# Single changes in a minibinder against a YlmC/YmxH family protein

Our target is a YlmC/YmxH family sporulation protein from Eubacteriales.

Target sequence: MNISMEQLRYKEVVSLADGTRFGYVGDLEVDTDLGQVTALIIPGRPRLLGLLGREPDRTIPWSAVRRFGEDIVLADLPGQRGD

Starting binder sequence: SIKRISLEELAKYDNVFLAMVERVKETVPDITEDTIREVAEEVAEEHGVPDVIIKILFNGVVSKILNQ

The predicted pose of the binder on its target:
């Protein structure tokens, strides 16, 4: 971990491949046996205040994270088209 | 196993992480992964840190001090 978790909360995750803004990290996936972060989780937004469920969460594998900037996290993943 | 932990919850432990780093630097003349583990467990106990958080913090301390 090269940055504080508080600072990470305020960085937007952006696709290095196409500039898609994935959103802000809400949770981490952690391998509890090794104590290692395996992914960043960007929670899906509620639809109609949750009445129609939620959009799916987006998982950014830790291996895809390339750079931590002051205001953004660059991830080497394609945007929404997954193309 | 894989567990989901909120970043808001983890951020509460930023100060414990810093305390571990400082105590290692102040009290351990021969810094190894084992001596870092002993210090991290001691500091975590003083702060009542859950076990899974201890492992995350320990790996961060090792990375910061040994892998710089």
């Amino acid at each position: 971990m090269n940055i504080s978790m508080e600072q990470l909360r305020y960085k937007e995750v952006v696709s290095l491949a196409d500039g898609t803004r994935f959103g802000y990290v809400g949770d981490l996936e952690v391998d509890t046996d090794l104590g290692q972060v395996t992914a960043l989780i960007i929670p899906g937004r509620p639809r109609l205040l949750g009445l129609l469920g939620r959009e799916p969460d987006r998982t950014i594998p830790w291996s895809a994270v390339r750079r931590f900037g002051e205001d953004i996290v660059l991830a080497d993943l394609p945007g929404q088209r997954g193309d | 196993s894989i567990k989901r932990i909120s970043l808001e919850e983890l951020a509460k432990y930023d100060n414990v992480f810093l305390a571990m780093v400082e105590r290692v630097k102040e009290t351990v003349p021969d810094i190894t992964e084992d001596t870092i583990r002993e210090v991290a467990e001691e500091v975590a106990e003083e702060h009542g840190v859950p076990d899974v958080i201890i492992k995350i913090l320990f790996n961060g301390v090792v990375s910061k001090i040994l892998n710089q």

Every structure and outcome I describe is computed, not measured.

Variant 1. We change the starting binder, our current lead, from E to K at position 8, where its first helix touches target R9. In predicted binding, this is neither a gain nor a loss. Lysine touches R9 too, so charge seems unimportant here. Only improvements are carried forward, so the lead stands.

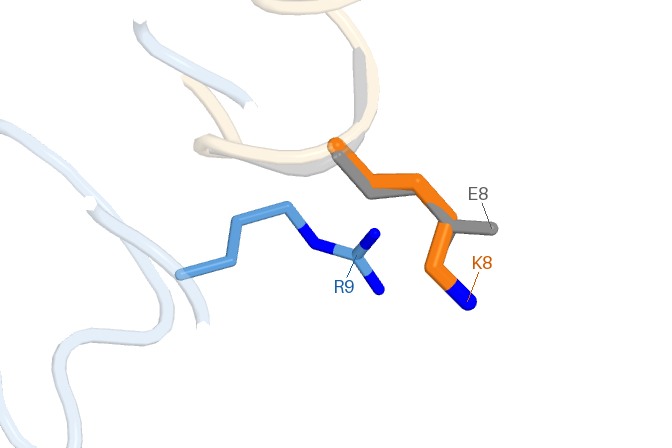
E to K at position 8 beside target R9, with the old side chain gray, the new one orange and target residues blue. The close-ups each come from a single predicted structure, whose polar contacts are dashed; a bond that most other predictions lack is treated as absent in the text.

Variant 2. In the same helix, we change A to G at position 11, which rests against target M5 and E6. Relative to the current lead, this makes a poorer predicted binder. Glycine hardly reaches either residue, and its flexibility may also loosen the helix.

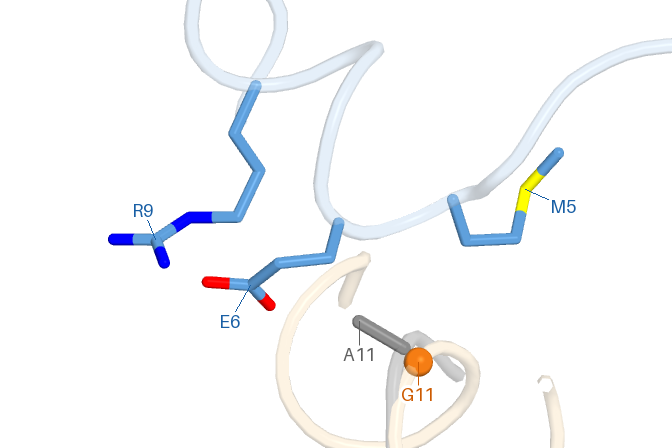
A to G at position 11, with target M5, E6 and R9.

Variant 3. On the binder's strand, we change R to V at position 4, where arginine forms salt bridges with target D27 and D57. The outcome is no real change in predicted binding. Valine lies against target D27 and I41, perhaps making up for the lost bridges.

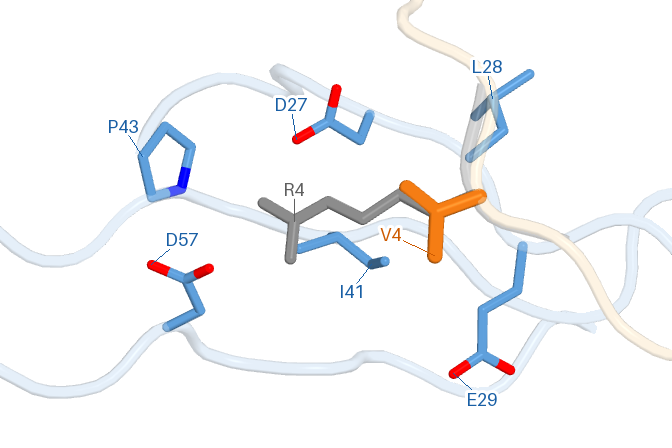
R to V at position 4, with target D27, I41 and D57.

Variant 4. Take D to Q at position 14, in the first helix. The aspartate touches target S4 and M5 and hydrogen-bonds to the backbone of M5 and E6. In a word, the prediction is worse. Glutamine finds no lasting contact, suggesting that the start of this target helix prefers a short, negative side chain.

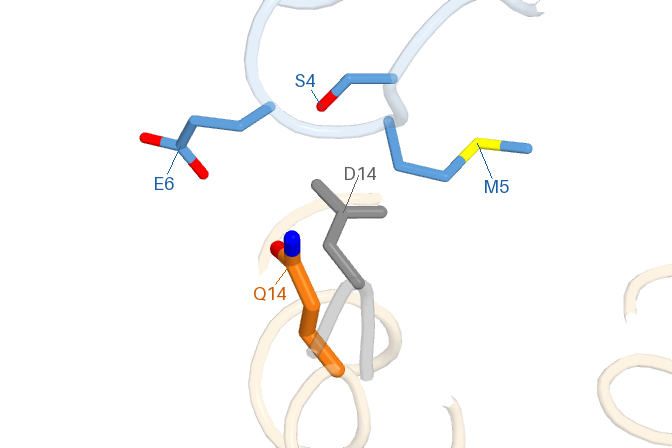
D to Q at position 14, with target S4, M5 and E6.

Variant 5. We change S to M at position 6, a strand residue that only grazes target G26 and D27. In predicted binding, this is a large step backward. The binder can no longer be placed reliably, so contacts offer no explanation, though methionine may simply lack room.

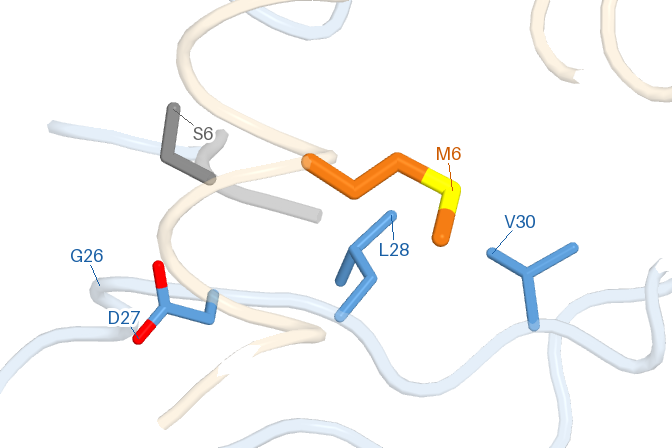
S to M at position 6, laid onto the earlier pose, with target G26 and D27.

Variant 6. Now take L to Q at position 7, where the first helix nestles among target M5, L8, R9, V25, G26 and L28. We get a poorer predicted binder than the current lead. Glutamine keeps the backbone bond to G26 and adds a hydrogen bond to V25, but loses M5, R9 and L28. This largely nonpolar pocket probably prefers leucine.

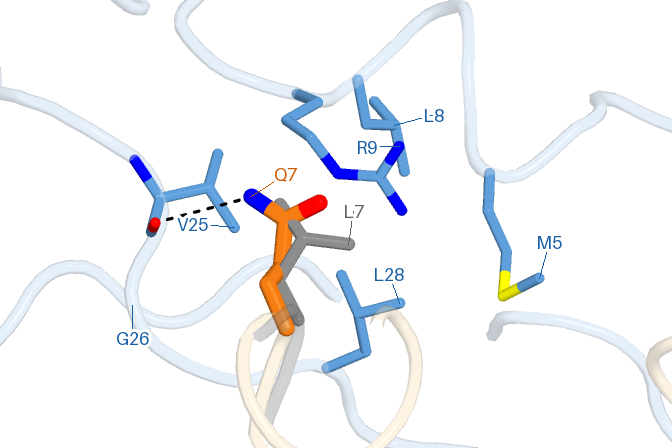
L to Q at position 7, with target M5, L8, V25 and L28.

Variant 7. In the third helix, we change S to A at position 63, which brushes target M1 and N2. The computed outcome is essentially unchanged binding. Alanine still skims N2, and the hydroxyl apparently contributes little.

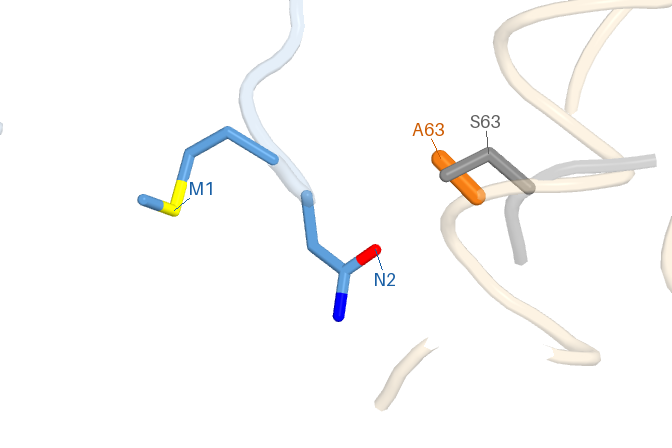
S to A at position 63, with target M1 and N2.

Variant 8. We change S to W at position 1. This terminal serine hydrogen-bonds to target T32 and D33 through its backbone, and to T32 through its hydroxyl. I'd sum up the prediction as worse. Tryptophan keeps the backbone bonds and leans on T32, which seemingly cannot replace the hydroxyl's bond.

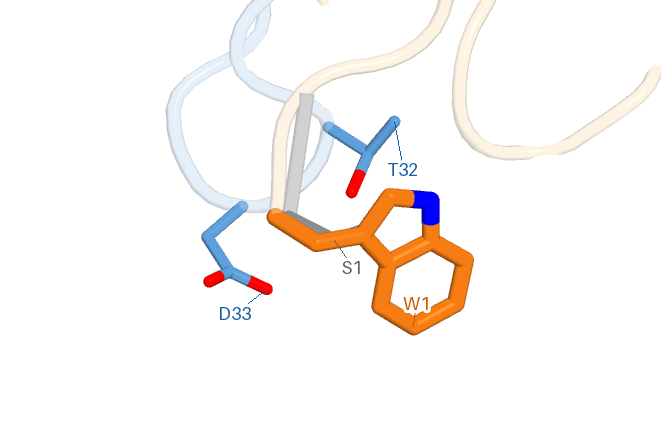
S to W at position 1, with target T32 and D33.

Variant 9. Next door, we change I to A at position 2, a strand residue lying across target E29 and D31. For predicted binding, this is a step backward. Alanine scarcely reaches them, and binder I5 loses target V30, so isoleucine's bulk may help seat the strand.

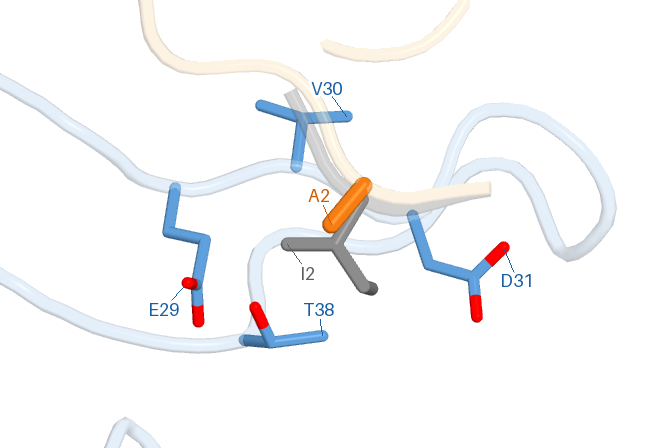
I to A at position 2, with target E29, V30 and D31.

Variant 10. We change N to E at position 59, where the third helix hydrogen-bonds to the backbone of target L34 and G35. Against the current lead, the variant is expected to bind less well. Glutamate only grazes G35 and Q36, plausibly because it cannot donate hydrogen bonds as asparagine does.

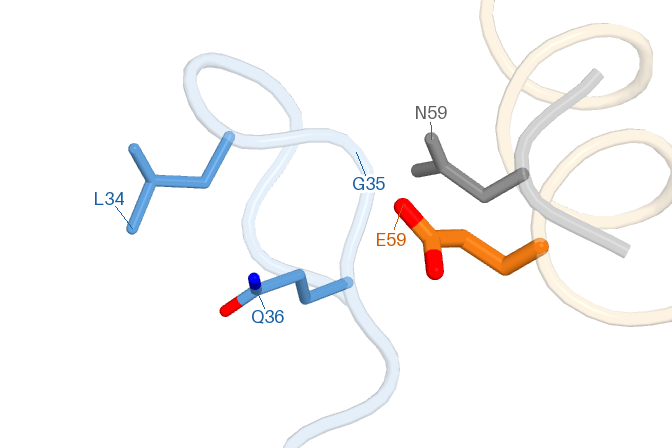
N to E at position 59, with target L34, G35 and Q36.

Variant 11. We change R to Q at position 4, again replacing the salt-bridge partner of target D27 and D57. The outcome is no real shift in modelled binding. Glutamine hydrogen-bonds to D27 and touches target I41, so a positive charge appears optional.

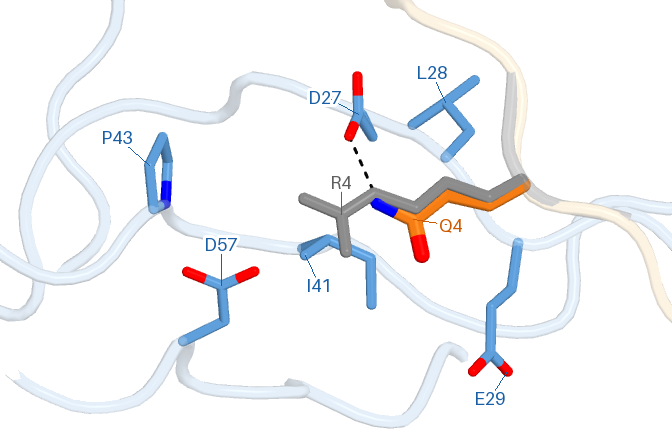
R to Q at position 4, with target D27, I41 and D57.

Variant 12. We change I to T at position 56, where the third helix meets target V30 and G35. In a word, the prediction is better. Threonine keeps both contacts and adds target Q36. The pose shifts: binder R4 gains target E29 and I41, and binder F17 gains target S4, although some other contacts go. The smaller side chain may let the binder settle differently. This becomes the current lead.

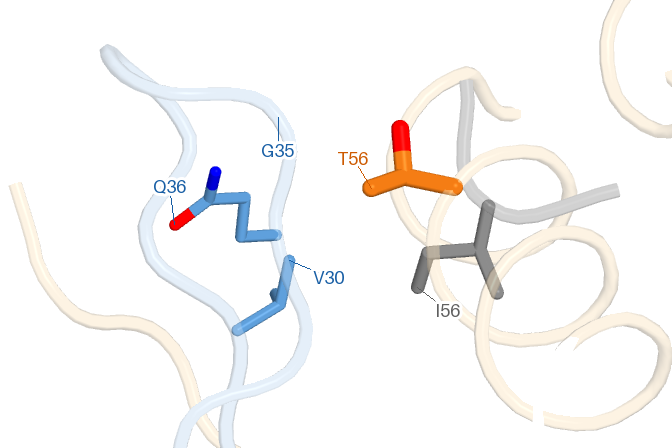
I to T at position 56, with target V30, G35 and Q36.

Variant 13. We change Q to L at position 68, the binder's tail, which touches and hydrogen-bonds to target R67 and F68. In predicted binding, this falls behind the current lead. Leucine holds no stable contact, suggesting that glutamine's bond to the F68 backbone tethers the tail.

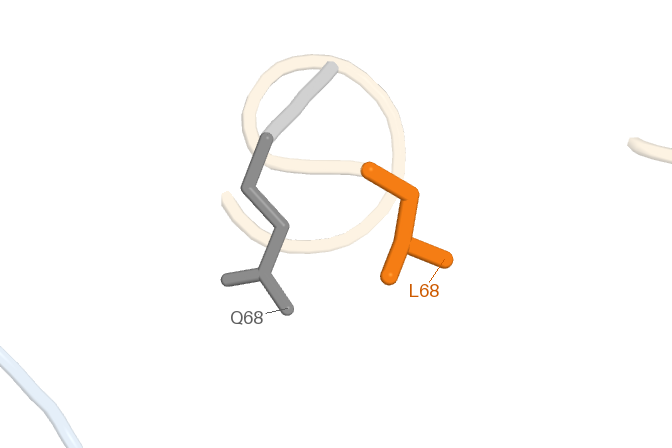
Q to L at position 68, with the old binder laid onto the new pose and no target residue close enough to draw.

Variant 14. We change L to F at position 57, where the third helix sits against target L28, V30 and V37. This makes a far poorer predicted binder than the current lead. Phenylalanine meets target M5 instead, probably because the ring is too large for the original site.

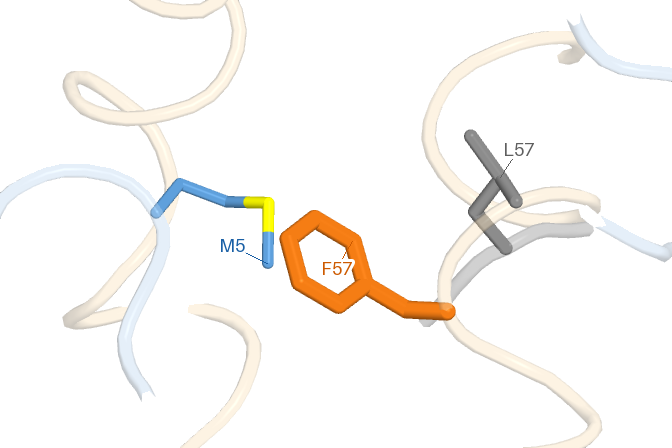
L to F at position 57, with the old binder laid onto the new pose beside target M5.

Variant 15. We change A to F at position 11, the helix residue against target M5 and E6. The outcome is a large loss of predicted binding. The ring touches only E6, while binder D14 loses target S4 and sits near the like charge of E6. Bulk here seems to displace that aspartate.

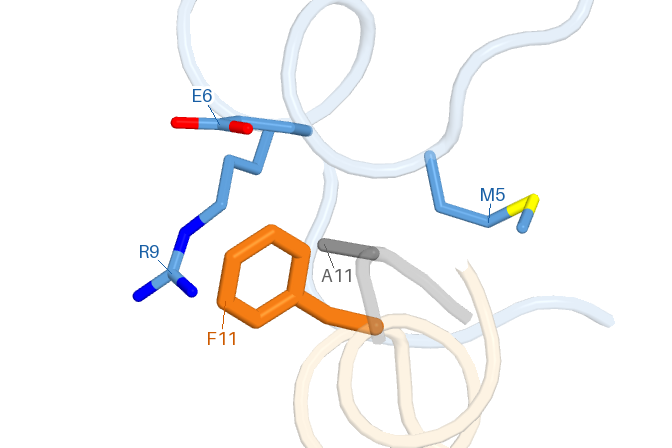
A to F at position 11, with target M5, E6 and R9.

Variant 16. We change K to Y at position 3, which pairs its backbone with target V30 and touches T32. My word for this prediction is neutral. Tyrosine keeps both contacts, so the backbone probably matters more than the side chain.

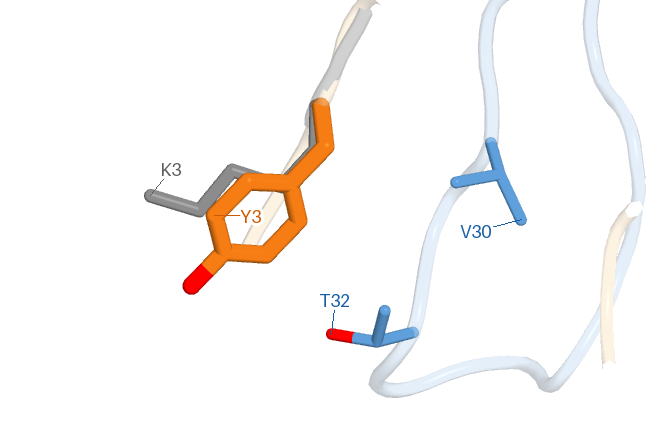
K to Y at position 3, with target V30 and T32.

Variant 17. We change R to D at position 4. In the current lead, arginine touches target D27, E29 and I41 and forms a salt bridge with D57. For predicted binding, this is a major setback. No reliable placement emerges. Since uncharged replacements are tolerated in the starting design, I suspect repulsion from the target's acidic patch.

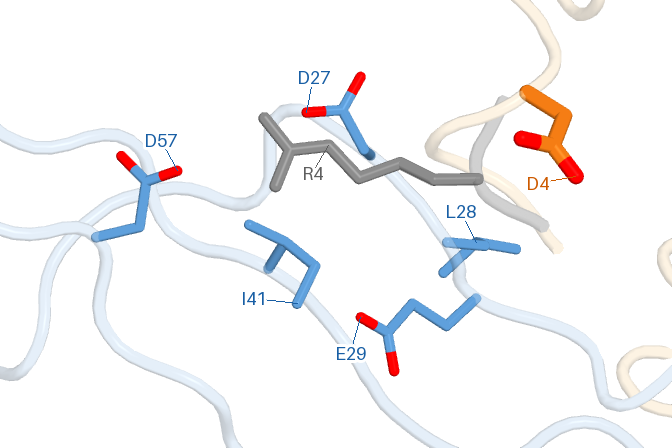
R to D at position 4, laid onto the earlier pose, with target D27, E29 and D57.

Variant 18. We change L to A at position 57, the leucine against target L28, V30 and V37. Relative to the current lead, this makes a better predicted binder. Alanine only skims those residues, while binder F17 gains target I3. Local contacts don't explain the gain, though less bulk may ease the helix's fit. This becomes the current lead, carrying T56 and A57.

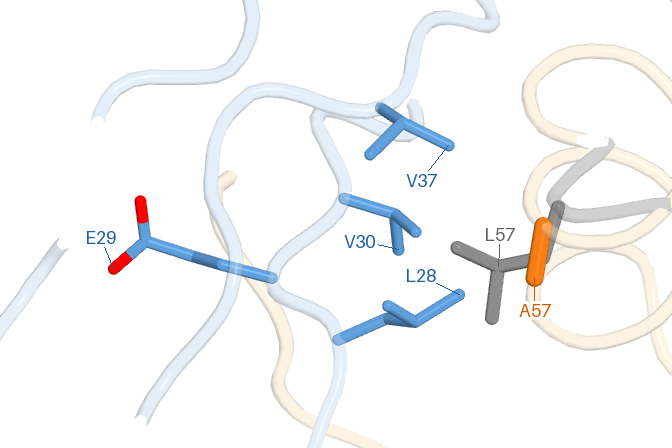
L to A at position 57, with target L28, V30 and V37.

Variant 19. We change T to I at position 56, restoring the original residue where threonine touches target V30, G35 and Q36. The outcome is a large loss of computed binding. Isoleucine gives up Q36, and despite some new contacts, binder F17, I53 and F58 lose target S4, V30 and M5, respectively. Threonine seems to seat the binder better with either leucine or alanine beside it, and it stays.

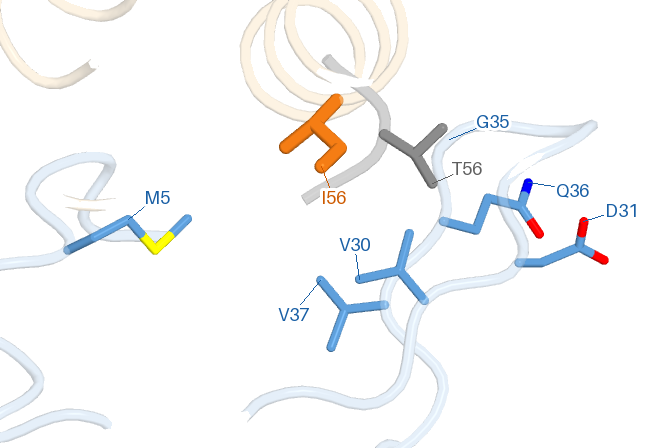
T to I at position 56, with target V30, G35 and Q36.

The best design is variant 18, combining I to T at position 56 with L to A at position 57. It is predicted to bind far better than the start, and its interface is modelled with confidence.

Final binder sequence: SIKRISLEELAKYDNVFLAMVERVKETVPDITEDTIREVAEEVAEEHGVPDVIIKTAFNGVVSKILNQ

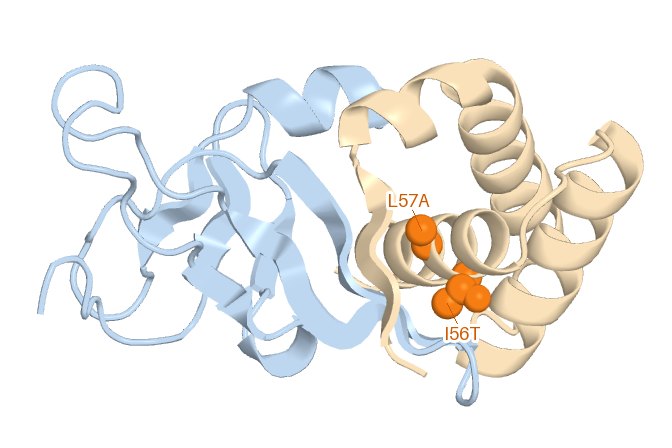
The final complex, with the target pale blue, the binder pale orange and the changed side chains at positions 56 and 57 as orange spheres.

So what does this target want? The predictions favor backbone pairing of binder positions 1, 3, 5 and 7 with target T32, V30, L28 and G26. Along that stretch of the binder, they prefer serine's hydroxyl at 1, isoleucine's bulk at 2, a positive or uncharged residue at 4, a small serine at 6 and nonpolar leucine at 7. Facing target M5 and E6, they favor alanine at binder position 11 and hydrogen-bonding aspartate at 14.

In the binder's third helix, the predictions favor modest size, with threonine at 56 and alanine at 57, and in the tail a hydrogen-bonding glutamine at 68. Asparagine beats glutamate at 59, at least in the starting pose, while positions 3, 8 and 63 tolerate the changes tried. Above all, the predictions advise against a negative charge at binder position 4, large side chains at 6, 11 and 57, and a return to isoleucine at 56.